# Reading a nanobody interface on PqqD, residue by residue

The target is coenzyme PQQ synthesis protein D (PqqD) from Fluviicoccus: MTARERLATRDWFPDPAVLQRLAVSETGFIFDPVSGQSFSTGETGVAVLKLARNLAWLDEVIDCLTGEYDAPRGQIERDLQDFAARLKELIK

The starting binder is a 115-residue nanobody: EVQLVESGGGLVQAGESLRLSCAASGSTSNIDYRGWYRQPPGKQREGVAAISRSDSTNYAESVKGRFAISKANAKNTVYLQMNSLRPEDTAVYYCKVVRHLEVYWGQGTQVTVSS

This is the structural model for those sequences.
């Protein structure tokens, strides 16, 4: 078994189709036209949403973020998981 | 800006092999991931295989052991070797590149597998 299990993005995030329906502004305003829910996130959250709805595997998302942000990989992974969990709670 | 050109698609019989190629041009420095996605008839685009700049790979469960992704960095090209093809592999195959948190897609190449 490899040290990293090959987790799909949908193992943490809503399905790509659900993510694709979100209206995402560059200023961090997010609107789900199906649920009517809206919320705000920062610049990093916007980047995460764009990656998560386009990339099939969590390794891709995490690696892209470690390439662009100066933070330990473990912290990025934990923050990503927390973001995904909150997102699942907010949209159905 | 990244431009992607796929090649190698076509019509084959079940059990045969194909090799897809995707050449990247334009601003190709600092590519984090390259890969292949496919859109079967009437379905959403799904991930097939991806390879990182450090050669770490991911595969969809349905293609493990049959497909192999590889790259040639000097040529800015990613390959998908598709062996033991099945009719359910029929789809438009898209090349994908991730650079600077942006995802770029090719135009797609049709792969049709008849029984």
């Amino acid at each position: 078994m490899t040290a990293r299990e090959r987790l799909a993005t949908r193992d943490w995030f809503p399905d790509p189709a659900v993510l694709q329906r979100l209206a995402v502004s560059e200023t961090g305003f997010i609107f789900d036209p199906v649920s009517g829910q809206s919320f705000s996130t920062g610049e990093t959250g916007v980047a995460v949403l764009k990656l998560a709805r386009n990339l099939a595997w969590l390794d891709e998302v995490i690696d892209c973020l470690t390439g662009e942000y100066d933070a330990p990989r473990g912290q990025i992974e934990r923050d990503l998981q927390d973001f995904a969990a909150r997102l699942k709670e907010l949209i159905k | 800006e990244v431009q992607l050109v796929e090649s190698g698609g076509g019509l084959v019989q079940a059990g045969e092999s194909l090799r897809l190629s995707c050449a990247a041009s334009g601003s190709t420095s600092n590519i984090d991931y390259r890969g292949w996605y496919r859109q079967p008839p009437g379905k959403q685009r799904e991930g097939v295989a991806a390879i990182s700049r450090s050669d770490s790979t991911n595969y969809a469960e349905s293609v493990k052991g049959r497909f192999a992704i590889s790259k040639a960095n000097a040529k800015n090209t990613v390959y998908l070797q598709m062996n033991s093809l099945r009719p359910e592999d029929t789809a438009v195959y898209y090349c994908k590149v991730v650079r600077h948190l942006e995802v770029y897609w090719g135009q797609g190449t049709q792969v049709t597998v008849s029984s």

Numbering is sequential along each chain, not an antibody scheme. The site is mostly helical. On the target, acidic D59, E60, D63 and E68 lie alongside a largely nonpolar surface formed by A47, L51, C64, L65 and loop residues L55, A56, W57 and Y69. All structures and binding outcomes here are computed predictions, and none has been measured.

Each mutant is compared with the parent sequence, the best design up to that point. Substitutions are always in the nanobody.

## 1. Positions 33 and 53

The first mutant changes Y to R at position 33 and R to L at position 53. Y33, in CDR1, rests on target D59, E60 and D63 and hydrogen bonds to D63, while R53 in CDR2 has no stable contact.

The pair ranks lower, with no reliable binding pose. Arginine might seem suited to an acidic patch, but it may not replace the tyrosine's fit.

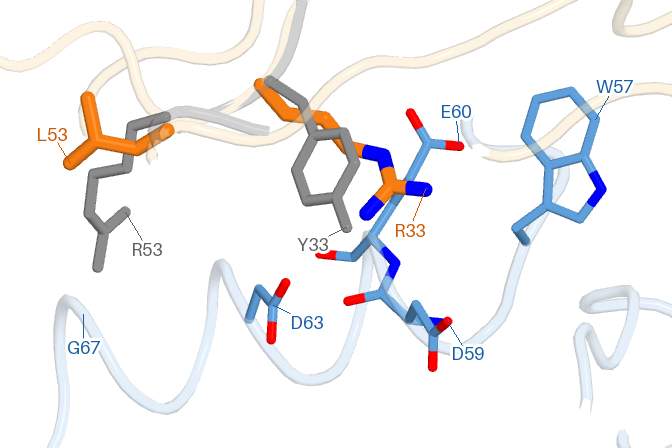
Y to R at 33 and R to L at 53, overlaid on the parent's pose near target D59, E60 and D63, with old side chains gray, new ones orange and target residues blue. In every panel, a dashed line is a polar contact in that particular model; the text follows the consensus of the predictions, so the two can differ.

## 2. Position 33

Y to F at position 33 removes only the hydroxyl from the side chain that bonds to target D63.

This is a poorer predicted binder, and its placement is uncertain. A hydrogen bond to D63 probably helps anchor the nanobody.

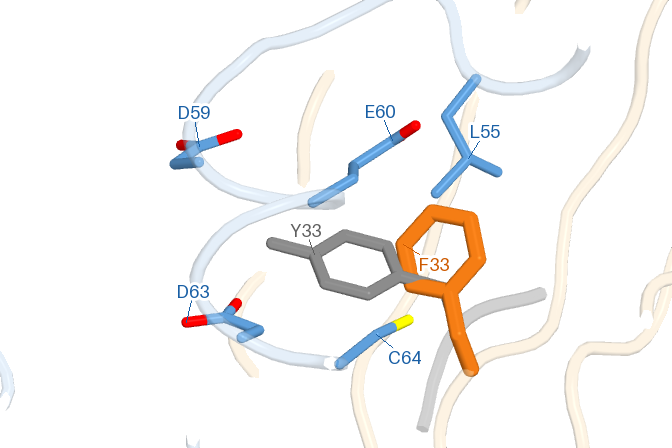
Y to F at 33, with target D59, E60, D63 and C64.

## 3. Positions 59 and 101

Here Y becomes H at position 59 and L becomes K at position 101. Y59 in CDR2 only grazes target W57, whereas L101 in CDR3 nestles against target C64, L65, E68 and Y69.

The mutant comes out behind in the prediction and finds no convincing pose. Burying a charge in leucine's mostly nonpolar niche is a plausible cause.

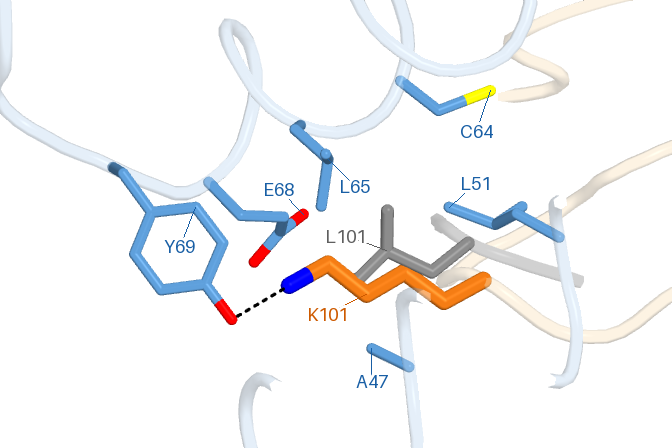
L to K at 101, with target C64, L65, E68 and Y69.

## 4. Positions 58 and 101

This mutant has N to S at position 58 and L to S at position 101. N58 in CDR2 lies against target W57, and L101 occupies the niche by L65.

Together they are predicted to impair binding. No pose is dependable, perhaps because the small serines leave both surfaces uncovered.

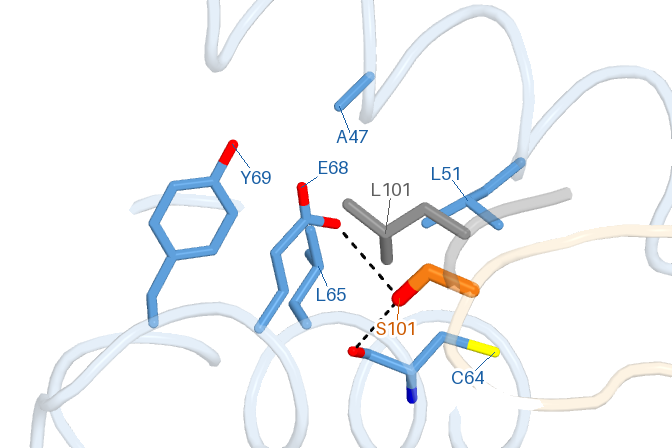
L to S at 101, with target A47, L51, L65 and Y69.

## 5. Positions 33 and 58

Y to F at position 33 returns, joined by N to D at position 58. The original residues bond to target D63 and touch target W57, respectively.

It ranks lower, without a trustworthy pose. The phenylalanine already does that alone, so the aspartate's effect is unknown.

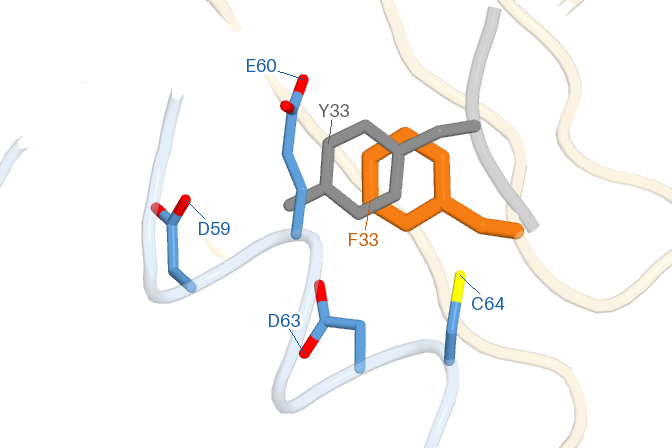
Y to F at 33, beside target D59, E60 and D63.

## 6. Positions 50 and 101

Next come A to D at position 50 and L to I at position 101. A50 in CDR2 sits against target W57 and E60, and L101 against the niche.

The prediction puts this mutant behind and cannot place it firmly. Aspartate could repel E60, and isoleucine branches differently from leucine. Either might be responsible.

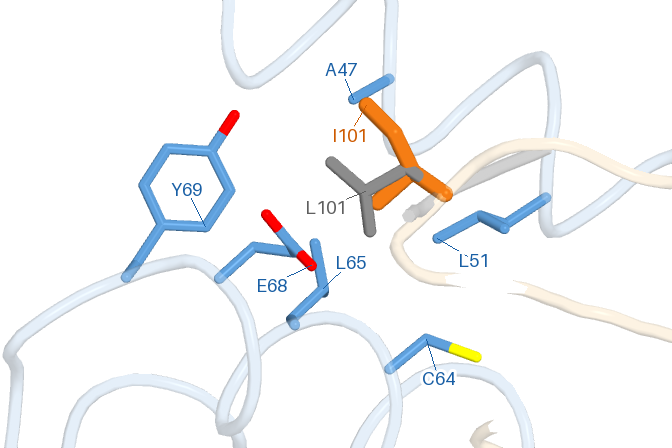
L to I at 101, overlaid on the parent's pose by target C64, L65 and Y69.

## 7. Position 103

V to Q at position 103 replaces a CDR3 residue touching target N54 and L55.

The substitution is predicted to impair binding and leaves the pose unresolved. A longer, polar side chain may fit this spot less well than compact valine.

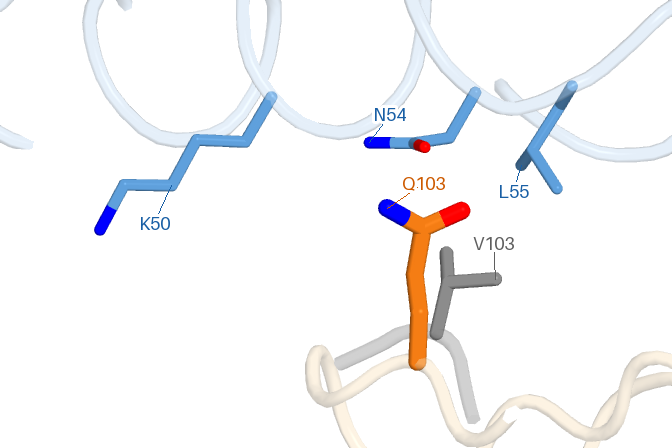
V to Q at 103, overlaid on the parent's pose near target K50, N54 and L55.

## 8. Position 32

D to H at position 32 alters a CDR1 residue whose negative charge sits near target E68.

The result is a better predicted binder and becomes the parent sequence. H32 hydrogen bonds to E68 and meets target C64 and G67, while the nanobody's H100 now also leans on E68. Trading repulsion for a hydrogen bond likely explains the gain.

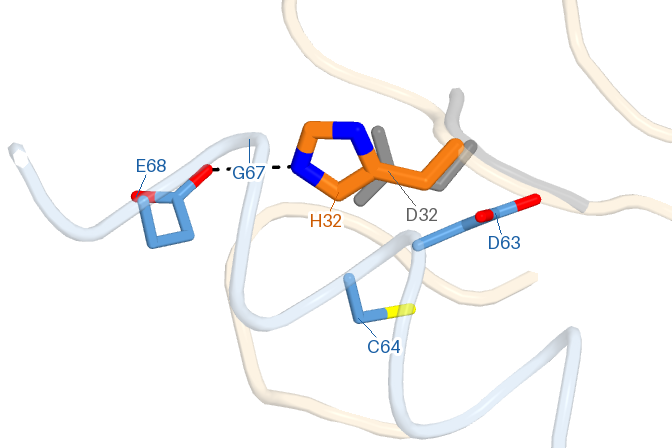
D to H at 32, with target C64, G67 and E68.

## 9. Positions 50 and 101

This time A becomes K at position 50 and L becomes V at position 101. A50 touches target W57 and E60, and L101's contacts now include target A47.

The mutant ranks far lower, with no credible pose. Lysine may crowd the space alanine fits, and valine may underfill the niche.

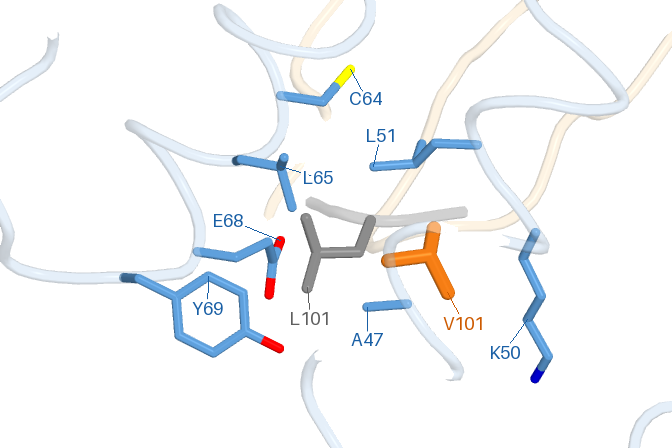
L to V at 101, with target A47, C64, L65 and Y69.

## 10. Position 59

Y to A at position 59 trims a side chain that only brushes target W57.

It comes out behind in the prediction. A59 brushes W57 too, so the contacts do not explain the drop.

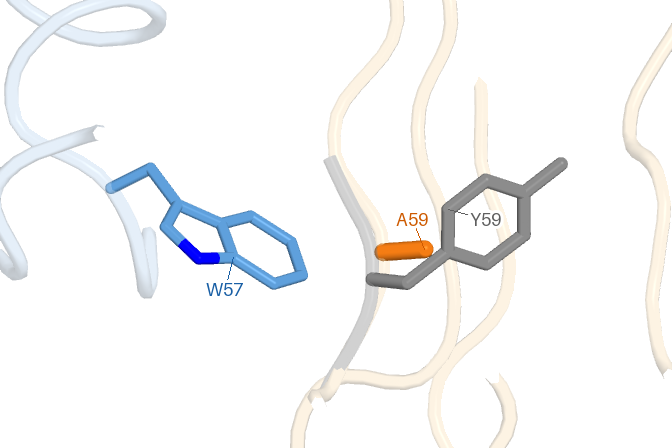
Y to A at 59, with target W57.

## 11. Positions 58 and 100

The substitutions are N to K at position 58 and H to R at position 100. N58 touches target W57, and H100 in CDR3 rests on and hydrogen bonds to target E68.

They are predicted to improve binding, and both enter the parent sequence. K58 keeps W57 and adds a salt bridge to target D59. R100 stays against E68 without the hydrogen bond, and framework Y37 loses a bond to the target's N54 backbone. Positive charge probably suits this acidic surface, though neither substitution is tested alone.

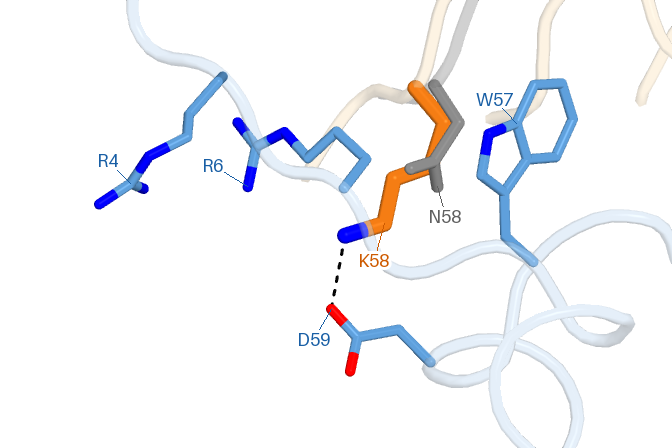
N to K at 58, with target W57 and D59.

## 12. Positions 58 and 100

Now K becomes W at position 58 and R becomes E at position 100. K58 contacts target W57 and D59, and R100 contacts target E68.

This is a far poorer predicted binder that cannot be placed with confidence. Glutamate likely repels E68, and tryptophan may be too bulky.

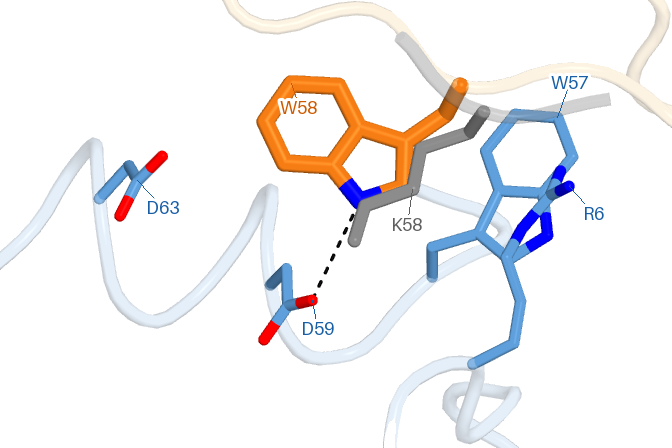
K to W at 58, with target R6, W57 and D59.

## 13. Positions 33 and 52

This mutant combines Y to V at position 33 with S to N at position 52. Y33 bonds to target D63, which S52 in CDR2 scarcely reaches.

It ranks higher and is the new parent sequence. V33 rests on target E60, and N52 now touches and hydrogen bonds to D63, although the nanobody's V103 loses target L55. Asparagine seems to take over the tyrosine's bond, which could explain why this pair fares differently from phenylalanine alone.

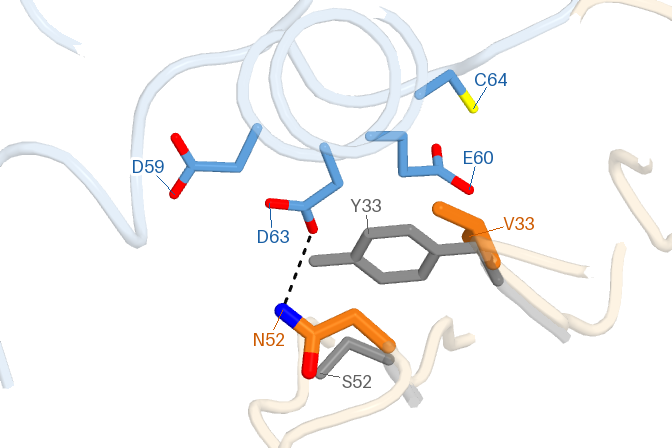
Y to V at 33 and S to N at 52, with target E60 and D63.

## 14. Positions 57 and 101

Here we have T to K at position 57 and L to Y at position 101. T57 in CDR2 has no lasting contact in this parent, while L101 meets target A47, C64, E68 and Y69.

The pair comes out behind in the prediction. K57 grazes target M1. Y101 gains target L51, L65 and a hydrogen bond to Y69 but loses C64, and the nanobody's E102 forms a salt bridge with target K50. These contacts do not clearly account for the outcome.

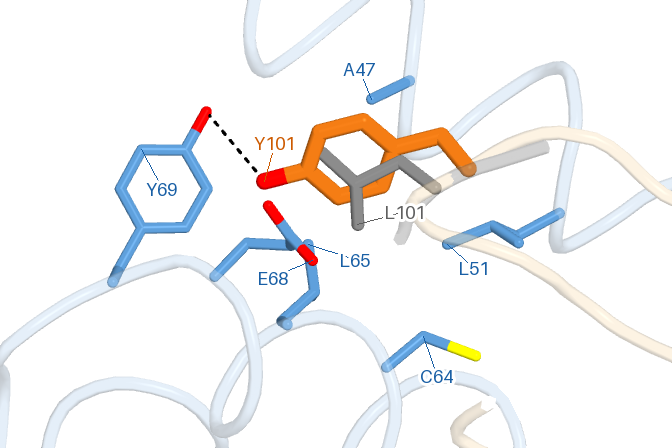
L to Y at 101, with target L51, C64, L65 and Y69.

## 15. Positions 58 and 96

K becomes I at position 58, and K becomes A at position 96. K58 touches target E5 and W57 and forms a salt bridge with D59. K96 in CDR3 touches target L55 and forms one with E60.

The mutant is a better predicted binder, and both substitutions carry forward. I58 lies against target R6 and W57, A96 makes no stable contact, and framework W105 now touches and hydrogen bonds to target N54. The new packing may outweigh the salt bridges, which cost energy to shield from water.

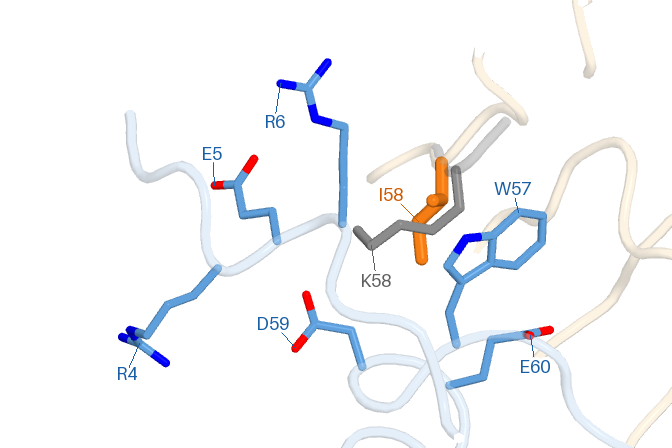
K to I at 58, with target R6, W57 and D59.

## 16. Positions 101 and 102

This mutant carries L to F at position 101 and E to F at position 102. L101 fills its niche, and neighboring E102 has a salt bridge to target K50.

It ranks lower. F101 keeps target A47, E68 and Y69 but loses C64 and L65, and F102 hardly reaches K50. The nanobody's V103 regains L55, but V33 leaves C64 and W105 leaves N54. The two rings may be displacing CDR3.

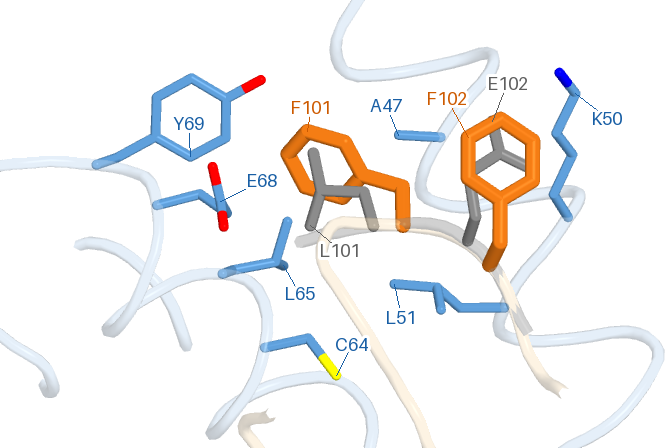
L to F at 101 and E to F at 102, with target K50, C64, L65 and Y69.

## 17. Position 59

Y to I at position 59 replaces the tyrosine that skims target W57.

The mutant ranks about level, and the parent sequence stays. I59 skims W57 as well. Given the alanine result, some bulk here may support the nanobody itself.

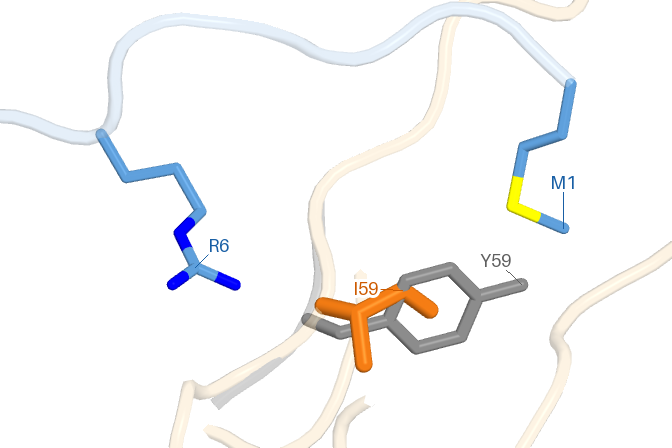
Y to I at 59, with target M1 and R6.

## What this target wants

The best design is mutant 15, which ranks far above the start and has a confidently predicted interface: EVQLVESGGGLVQAGESLRLSCAASGSTSNIHVRGWYRQPPGKQREGVAAINRSDSTIYAESVKGRFAISKANAKNTVYLQMNSLRPEDTAVYYCAVVRRLEVYWGQGTQVTVSS

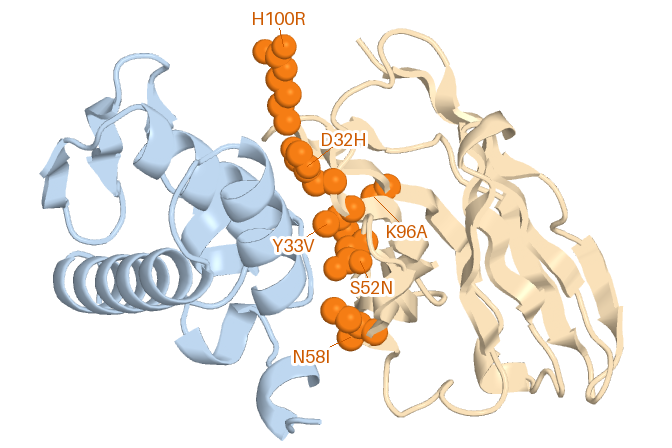
The final complex, with the target pale blue, the nanobody pale orange and side chains that differ from the start as orange spheres.

The predictions favor hydrogen-bonding partners for the target's acids: H32 for E68, framework Y37 for E60, and N52, paired with V33, for D63. R100 also rests on E68. Avoid acidic residues near E68, and avoid leaving D63 without a partner.

Elsewhere they favor modest nonpolar side chains: A50 and I58 on target W57, V98 on L55 and C64, V103 on N54, and L101 in the niche by L65 and Y69. Every mutant that replaces L101 or puts a charge at position 50 ranks lower, though each carries a second substitution.

The modelled interface also includes W105 on target N54 and salt bridges from E102 to target K50 and from framework E61 to target R6. Not every salt bridge needs keeping, however, since the best design drops those at positions 58 and 96.